Interviewer: The target is a tick transposon protein from Rhipicephalus, possibly a single domain of it.

Target sequence: MTARDLDTCFRFVSQATGTMLCTLEWVDYPWLPGVRKWRKKTLVIAALRRAVEKGSSRQVRLDRVAFLYCWLSSLNLLPVWTLFRFTVAVAKAGGYKAAHLVEHMASALKVLGHRTTSTVTEDKTAVYGCILVDDPEPRAPAHVICVCLWCKLPYMAVYAPNEKIHSDLGVLLAAVLDCDPRRQVCGIYDDLDSARTKALYDALLLSHGSKPVERSLREMN

Starting minibinder: MSAEEIFIERQIKILKKELKNGKNLERALIFVAALLGFYPDTPFKEELKELYEELKEAIKKKKK

Predicted starting complex, target first:
């Protein structure tokens, strides 16, 4: 992990509103600064950056950055997500718990020779994972992979801005999903909100086929 | 406010703009239904129900 990696993460963190920063108050991590303690969001963001930098080891600092990427994902602060649909067969074959899927992806990358750190956060309806690929090459940037899964939807969204990891990610997804991931792509979206909107919309339509919208809504209520 | 509530609030703003502009009303109606079904405990539940009925009425006017 380099200072440039931290700068990249904090460029996204800087786009958060005060309301978004207040969501950190619901997370009981001792290293997080108190948001209400600071009068301005710029002071909160500076305190967050110092809290990451003060991590006692490389691994602790990587864990803190991975958490921040999960948080950024949950707040729609990361651009460009690819949406995948699981097949019914995968879901019925004993589908993975979302956290296990992220761990499986990270382990598969380690088998491919990568040094990885991963973390998972959850809310009521979604799981957010981050895998940081921090290979020991001097001055190489870390590769970030973020994943969002919705507990009741057969969809997964992936954020992977570094094209150098895309070949390994494709192999990984093929192994984890037990299918060609290219056949499972629903689209590429400018942000996670757009991907989530598509997943919710399509899940409703697929469960009801060509039924009139009014009938479908009645069956939901 | 949670991250989920922030998401739903943003979607409501977009949906109200679509209603005002008369654009994509059938898709908007389906999406409001999806939000109500997937987020049954949302504090925005009554606002989403009202928006659903407004979208239904707007669609009826266009068909006439």
């Amino acid at each position: 992990m380099t200072a440039r990696d931290l700068d990249t993460c904090f460029r996204f963190v800087s786009q958060a509103t005060g309301t978004m920063l207040c969501t950190l108050e619901w997370v009981d991590y001792p290293w997080l600064p108190g948001v209400r303690k600071w009068r301005k969001k710029t002071l909160v963001i500076a305190a967050l950056r110092r809290a990451v930098e003060k991590g006692s080891s490389r691994q602790v600092r990587l864990d803190r950055v991975a958490f921040l990427y999960c948080w950024l994902s949950s707040l729609n602060l990361l651009p460009v997500w690819t949406l995948f649909r699981f097949t019914v067969a995968v879901a019925k074959a004993g589908g993975y718990k979302a956290a296990h899927l992220v761990e499986h992806m990270a382990s598969a990358l380690k088998v491919l020779g990568h040094r990885t750190t991963s973390t998972v956060t959850e809310d009521k309806t979604a799981v957010y994972g981050c895998i940081l690929v921090d290979d020991p090459e001097p001055r190489a940037p870390a590769h970030v992979i973020c994943v969002c899964l919705w507990c009741k939807l057969p969809y997964m969204a992936v954020y992977a801005p570094n094209e150098k990891i895309h070949s390994d990610l494709g192999v990984l997804l093929a192994a984890v999903l037990d299918c060609d991931p290219r056949r499972q792509v629903c689209g590429i979206y400018d942000d996670l909100d757009s991907a989530r909107t598509k997943a919710l919309y399509d899940a409703l339509l697929l469960s009801h086929g060509s039924k009139p919208v009014e009938r479908s809504l009645r069956e939901m209520n | 406010m949670s991250a989920e509530e922030i998401f739903i609030e943003r979607q409501i703003k977009i949906l109200k703009k679509e209603l005002k502009n008369g654009k994509n009303l059938e898709r908007a109606l389906i999406f409001v239904a999806a939000l109500l079904g997937f987020y049954p405990d949302t504090p925005f539940k009554e606002e989403l129900k009202e928006l659903y009925e407004e979208l239904k009425e707007a669609i009826k006017k266009k068909k006439k």

All structures and binding changes here come from computer prediction, not from the lab.

The first step is F7T/L29I/A33I. What does it do?

Designer: Binder F7 rests on target D193, R196 and L200, L29 meets target V213, and A33 grazes the target. The variant is predicted to bind far worse, with no reliable placement. Losing the large ring may matter, but the three changes can't be separated.

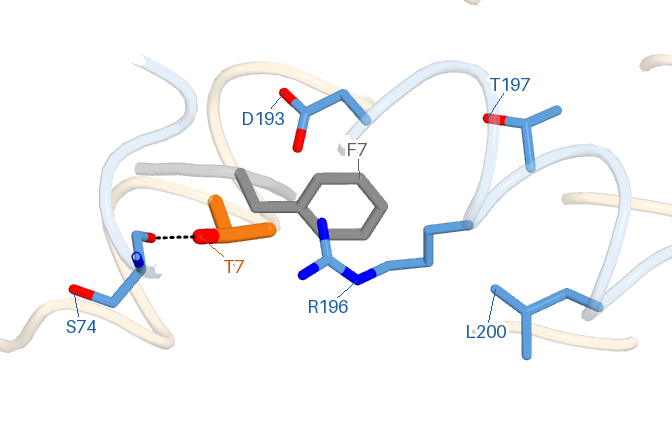
F7T near target D193, R196 and L200, with the old side chain gray, the new one orange and target residues blue. These views use one predicted model apiece and draw its polar contacts as dashes; the description keeps to bonds found in a majority of the models.

Interviewer: What about F38Y, in helix 2?

Designer: F38 lies against target T125, W150, L153 and L200. This is a predicted gain and becomes the parent. Tyrosine keeps the ring and hydrogen-bonds to the target backbone at T125 and C151, which may explain it.

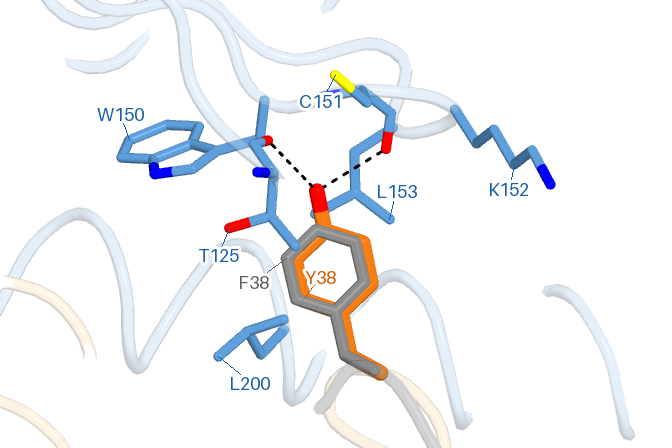
F38Y with target T125, C151, L153 and L200.

Interviewer: And E4K/F7M/Y52F?

Designer: E4 hydrogen-bonds to target T125, F7 sits by target L200, and Y52 touches target L217. The set is predicted to weaken binding greatly. The binder lands differently, with K4 lacking a steady partner, M7 brushing target D178 and F52 on target V111. Again, removing the ring at 7 is a suspect.

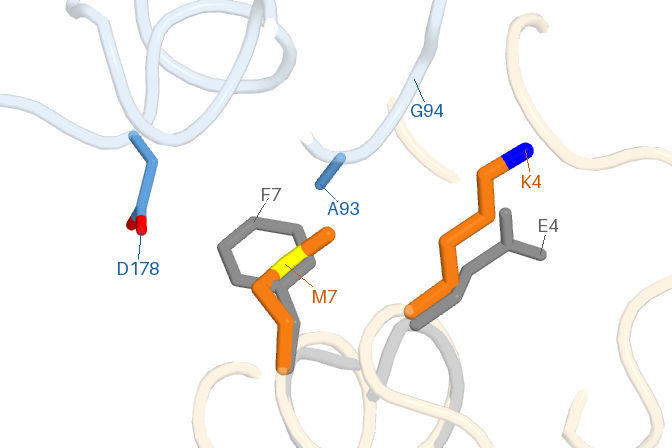
F7M and E4K near target A93, G94 and D178, with the old binder laid onto the new pose.

Interviewer: Next is G37Y/K45R/K56E.

Designer: G37 skims target M220, K45 has no lasting contact, and K56 forms a salt bridge with target E214. The result is superior by the score and is carried forward. Y37 covers target L204 and M220, while Y38 trades its backbone hydrogen bonds for contacts with target K152, A203 and L204. R45 stays free and E56 faces a like charge, so added hydrophobic packing is a plausible but unisolated cause.

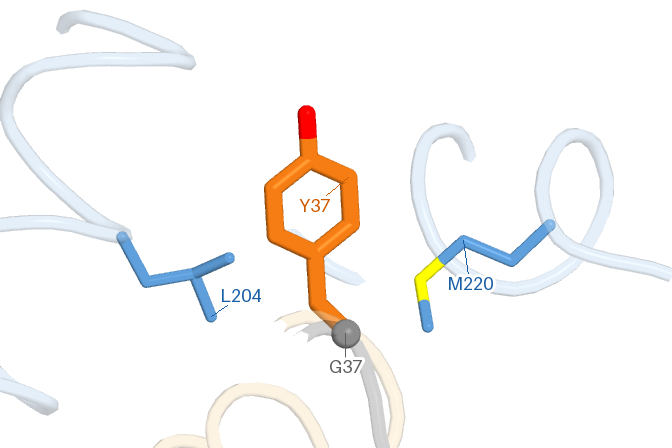
G37Y beside target L204 and M220.

Interviewer: How does E4G/I30F/D41E fare?

Designer: E4 bonds to target T125, I30 leans on target Y201 and L205, and loop residue D41 has no regular partner, nor does its replacement matter obviously to the interface chemistry. This is a predicted loss. F30 adds target L204, but G4 offers only a backbone bond to target D123. Glycine may also loosen helix 1.

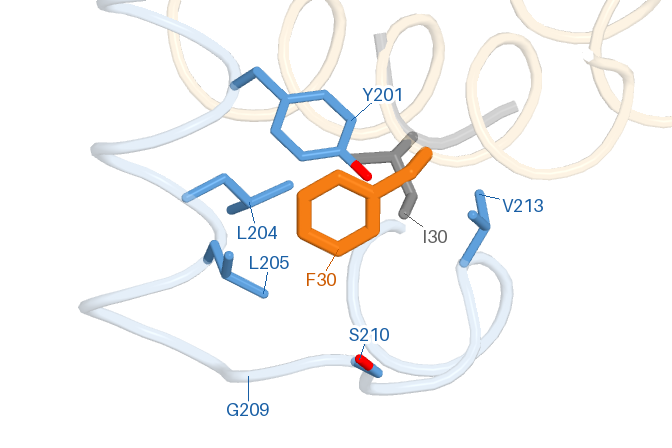
I30F among target Y201, L204 and L205.

Interviewer: What about F7Y alone?

Designer: F7 lies across target D193, R196 and L200. The change is predicted to be harmless, with no real gain, so the parent stays. Tyrosine preserves that packing and adds a hydrogen bond to target T197, suggesting that the ring matters more than the hydroxyl.

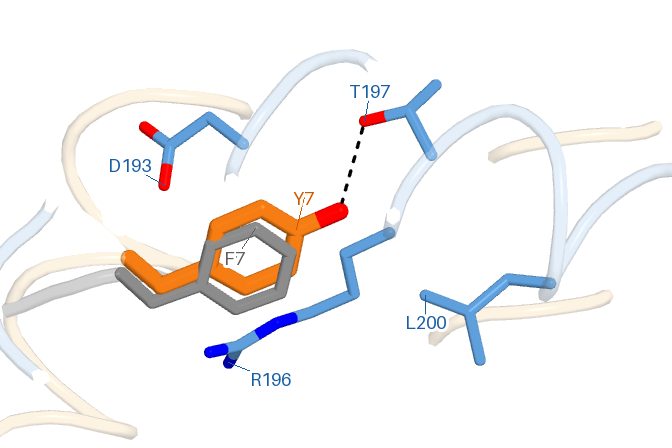
F7Y with target D193, R196, T197 and L200.

Interviewer: And as part of A3P/E4S/F7Y?

Designer: A3 touches target S74, E4 sits near the like charge of target D123, and F7 is as before. The trio is predicted to strengthen binding and becomes the parent. P3 reaches target D123 and Y128 too, S4 hydrogen-bonds to target D123, T125 and R196, and Y7 bonds to target T197. Proline suits a helix start, and serine probably relieves charge repulsion. Since F7Y alone is neutral, the other changes likely contribute.

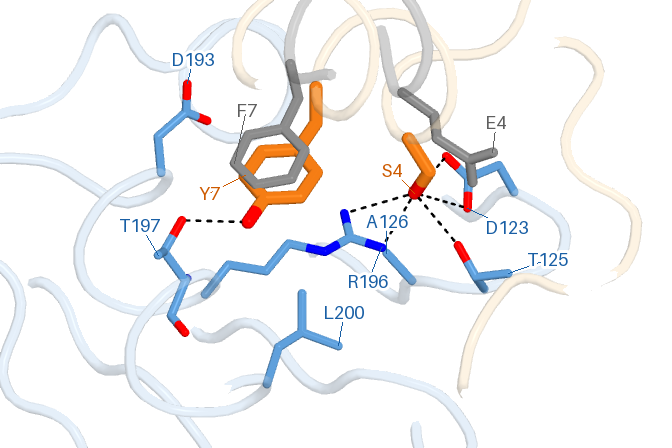
F7Y and E4S near target D123, T125, R196 and T197.

Interviewer: P3A/S4E/Y38F restores three starting residues. What happens?

Designer: P3 and S4 engage the target around D123, and Y38 now hydrogen-bonds to target A203 and S207. The reversal is predicted to bind worse. A3 keeps only target S74, E4 brings back the charge conflict, and F38 packs without hydrogen bonds. Any of these could contribute.

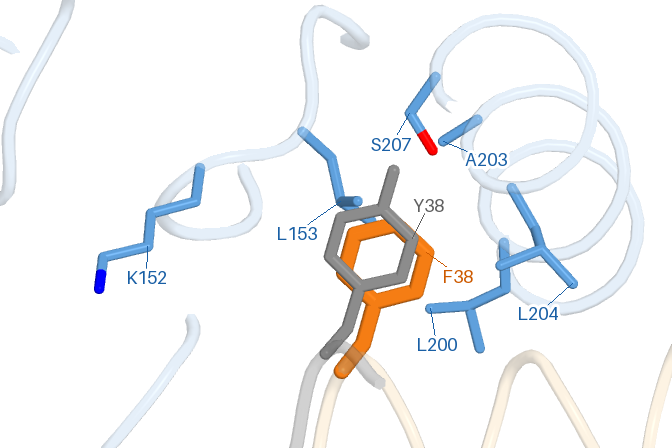
Y38F near target L153, L200, A203 and S207.

Interviewer: What does Q11L do?

Designer: Q11, in helix 1, hydrogen-bonds to target D193. The change is predicted to be very harmful. Leucine only grazes target T197 and L200, and binder Y7 loses its contact with L200. A nonpolar group probably suits this spot beside an aspartate poorly and disturbs the neighboring packing.

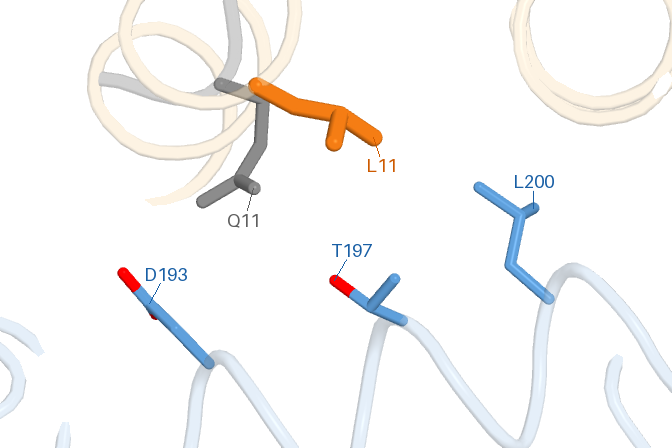
Q11L near target D193, T197 and L200.

Interviewer: And Y7N?

Designer: Y7 spans target D193, R196 and L200 and bonds to T197. This is a large predicted loss, leaving no dependable pose. Asparagine can hydrogen-bond but presumably cannot replace the ring's broad surface. This single change shows how much the prediction depends on position 7.

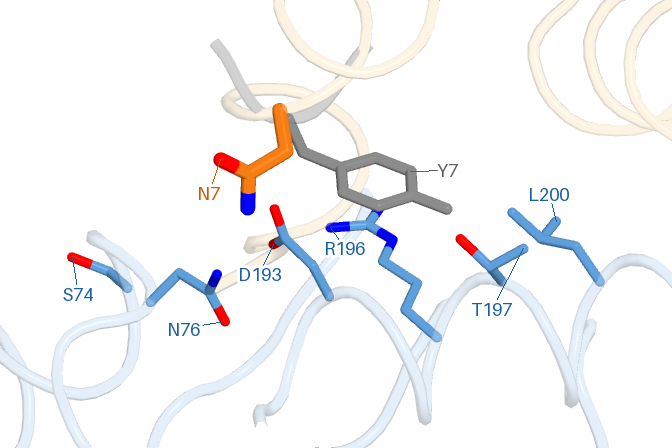
Y7N near target D193, R196 and L200, with the variant laid onto the earlier design's pose.

Interviewer: Now A33G, in helix 2.

Designer: A33 only brushes target L204 and L217. Predicted binding is about the same, and the parent stays. Glycine still skims L204, so the methyl group seems to add little.

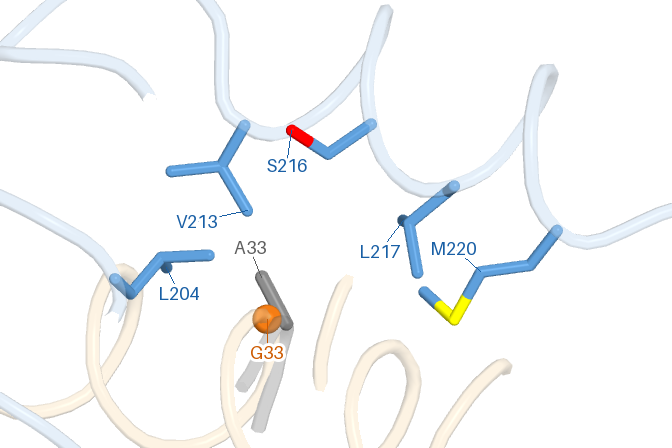
A33G near target L204 and L217.

Interviewer: What of Y7L/L36F/Y52G?

Designer: Y7 holds its site by target R196, L36 touches target M220, and Y52 meets target L217. The variant is far inferior by the score, with no trustworthy placement. Leucine may be a poor substitute for the ring, though glycine in helix 3 could also unsettle the fold.

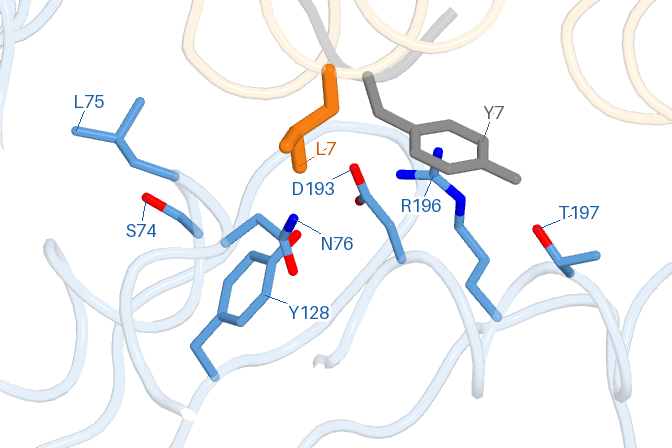
Y7L near target D193, R196 and T197.

Interviewer: And S2K, just before helix 1?

Designer: S2 sits against target D123. The change is predicted to weaken binding. Lysine lies on target W26 rather than pairing with D123, while binder P3 loses target D123 and Y128, and S4 loses its backbone bond. The long side chain seems to displace the helix start.

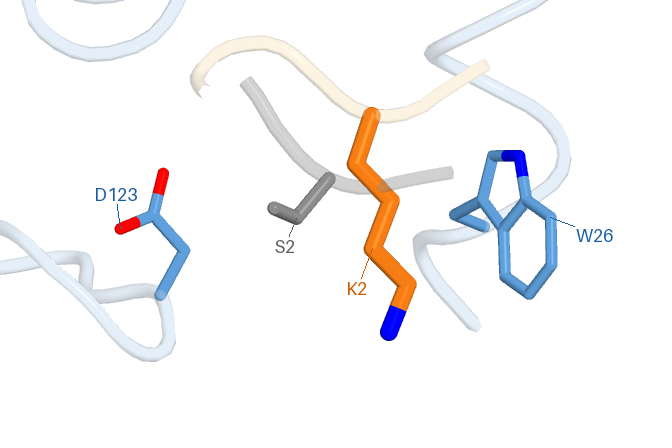
S2K with target W26 and D123.

Interviewer: How about Y37N?

Designer: Y37 now rests on target L204 and H208. The prediction is essentially unchanged, and the parent is kept. Asparagine touches target L204 and M220, so a ring appears unnecessary here.

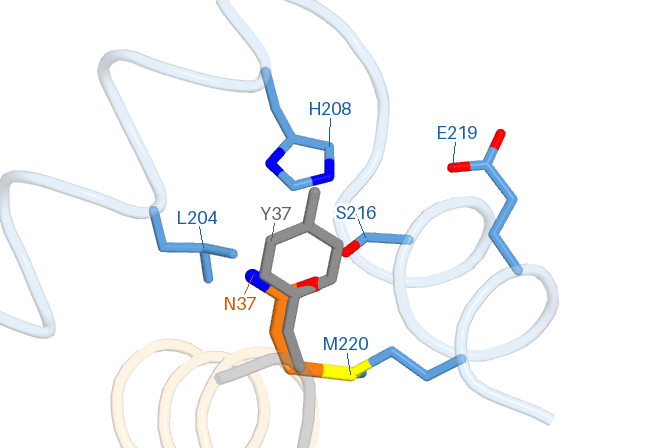
Y37N near target L204, H208 and M220.

Interviewer: Next, S2D/R27S/A33L.

Designer: S2 contacts target D123, R27 lies along target Y201, and A33 is at the fringe. The set is predicted to bind worse. D2 forms a salt bridge with target K124 and L33 reaches target V213 and L217, but S27 nearly leaves Y201 and binder P3 loses its packing. Those losses may outweigh the additions.

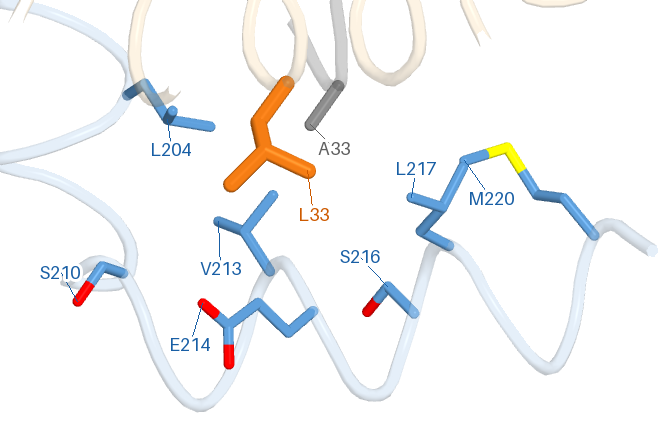
A33L near target V213 and L217.

Interviewer: What does P3N/Y7D/L36Q give?

Designer: P3 nestles against target S74, D123 and Y128, Y7 covers target D193, and L36 meets target M220. The outcome is a large predicted loss, with no credible pose. All three changes remove nonpolar surface, and D7 would probably repel D193.

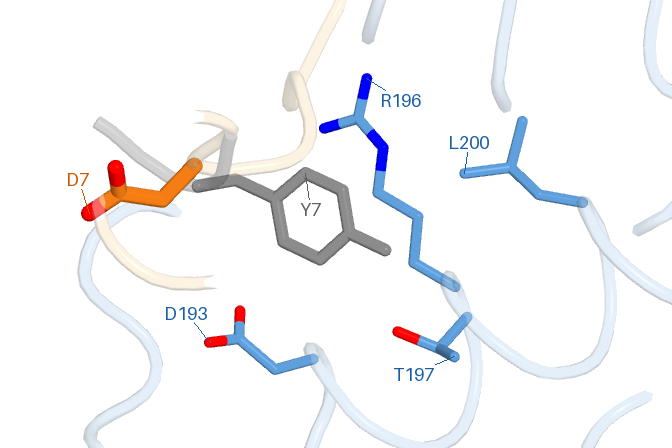
Y7D near target D193 and R196, with the variant laid onto the earlier design's pose.

Interviewer: And I6M/I30F/F31M?

Designer: I6 touches target W26, I30 target Y201 and V213, and F31 target T197 and L200. The set is predicted to be neutral, so the parent stays. M6 adds target T23 and L75, F30 trades V213 for L204 and L205, and M31 adds Y201. Other hydrophobic shapes seem acceptable. Binder Q11 and Y38 lose their bonds to target D193 and S207, so neither bond appears indispensable.

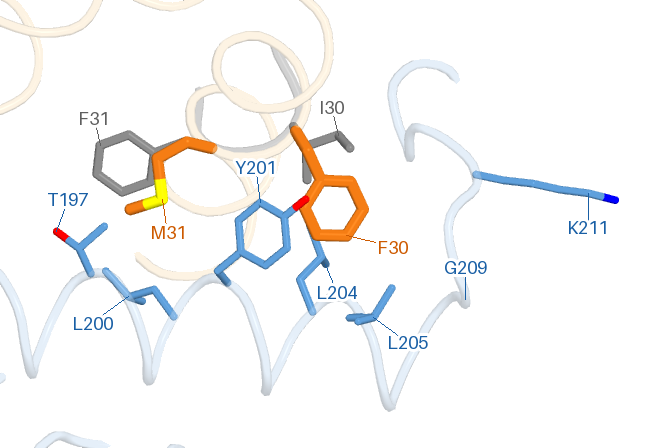
I30F and F31M near target L200, Y201, L204 and L205.

Interviewer: What about P3D/Y7I/A34D?

Designer: P3 sits by target D123, Y7 by target R196, and A34 against target L200 and L204. This is predicted to be strongly harmful, and no convincing pose emerges. Likely problems are an acid near D123, the missing ring, and a charge pressed against two leucines.

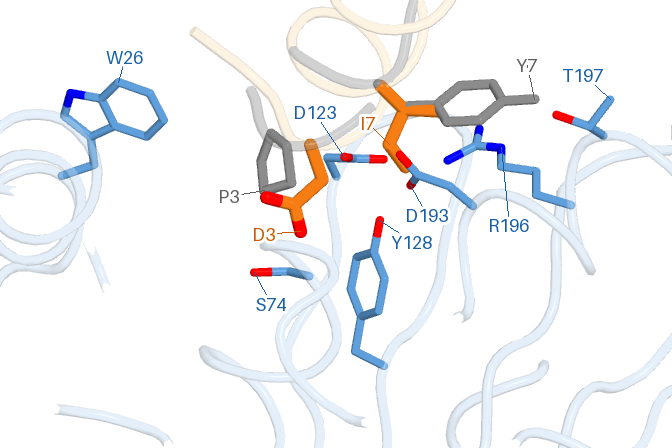
Y7I and P3D near target D123, Y128 and R196, with the variant laid onto the earlier design's pose.

Interviewer: Which design comes out best?

Designer: The parent from step 7, carrying A3P/E4S/F7Y/G37Y/F38Y/K45R/K56E. It is predicted to bind far better than the start, with a confidently modelled interface.

Final sequence: MSPSEIYIERQIKILKKELKNGKNLERALIFVAALLYYYPDTPFREELKELYEELEEAIKKKKK

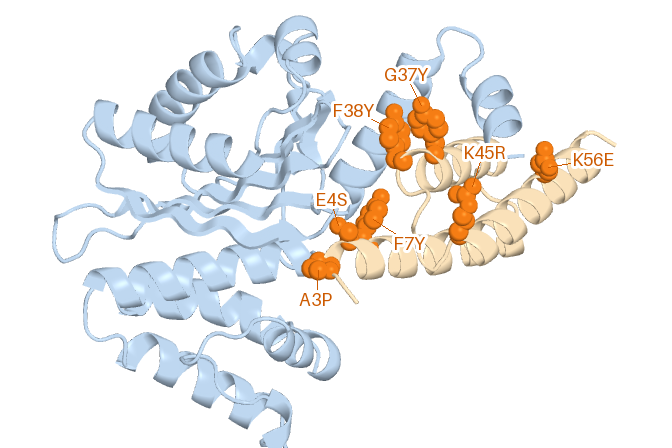
The final complex, with the target pale blue, the binder pale orange and side chains that differ from the start as orange spheres.

Interviewer: What does this target want from a binder?

Designer: The predictions favor an aromatic ring at binder position 7, against target D193, R196 and L200. Every variant without one fares far worse, although only Y7N isolates the effect. Nearby, they favor glutamine over leucine at 11, and a compact, uncharged S2, P3 and S4 around target D123.

On helix 2, they favor hydrophobic side chains at 30 and 31 and alanine at 34, covering target L200, Y201 and L204, with tyrosine preferred to phenylalanine at 38. Positions 33 and 37 accept smaller residues.

They argue against charges at the start of helix 1 or against the target's leucine patch, and against adding peripheral contacts at the expense of the packing around binder positions 3 and 7.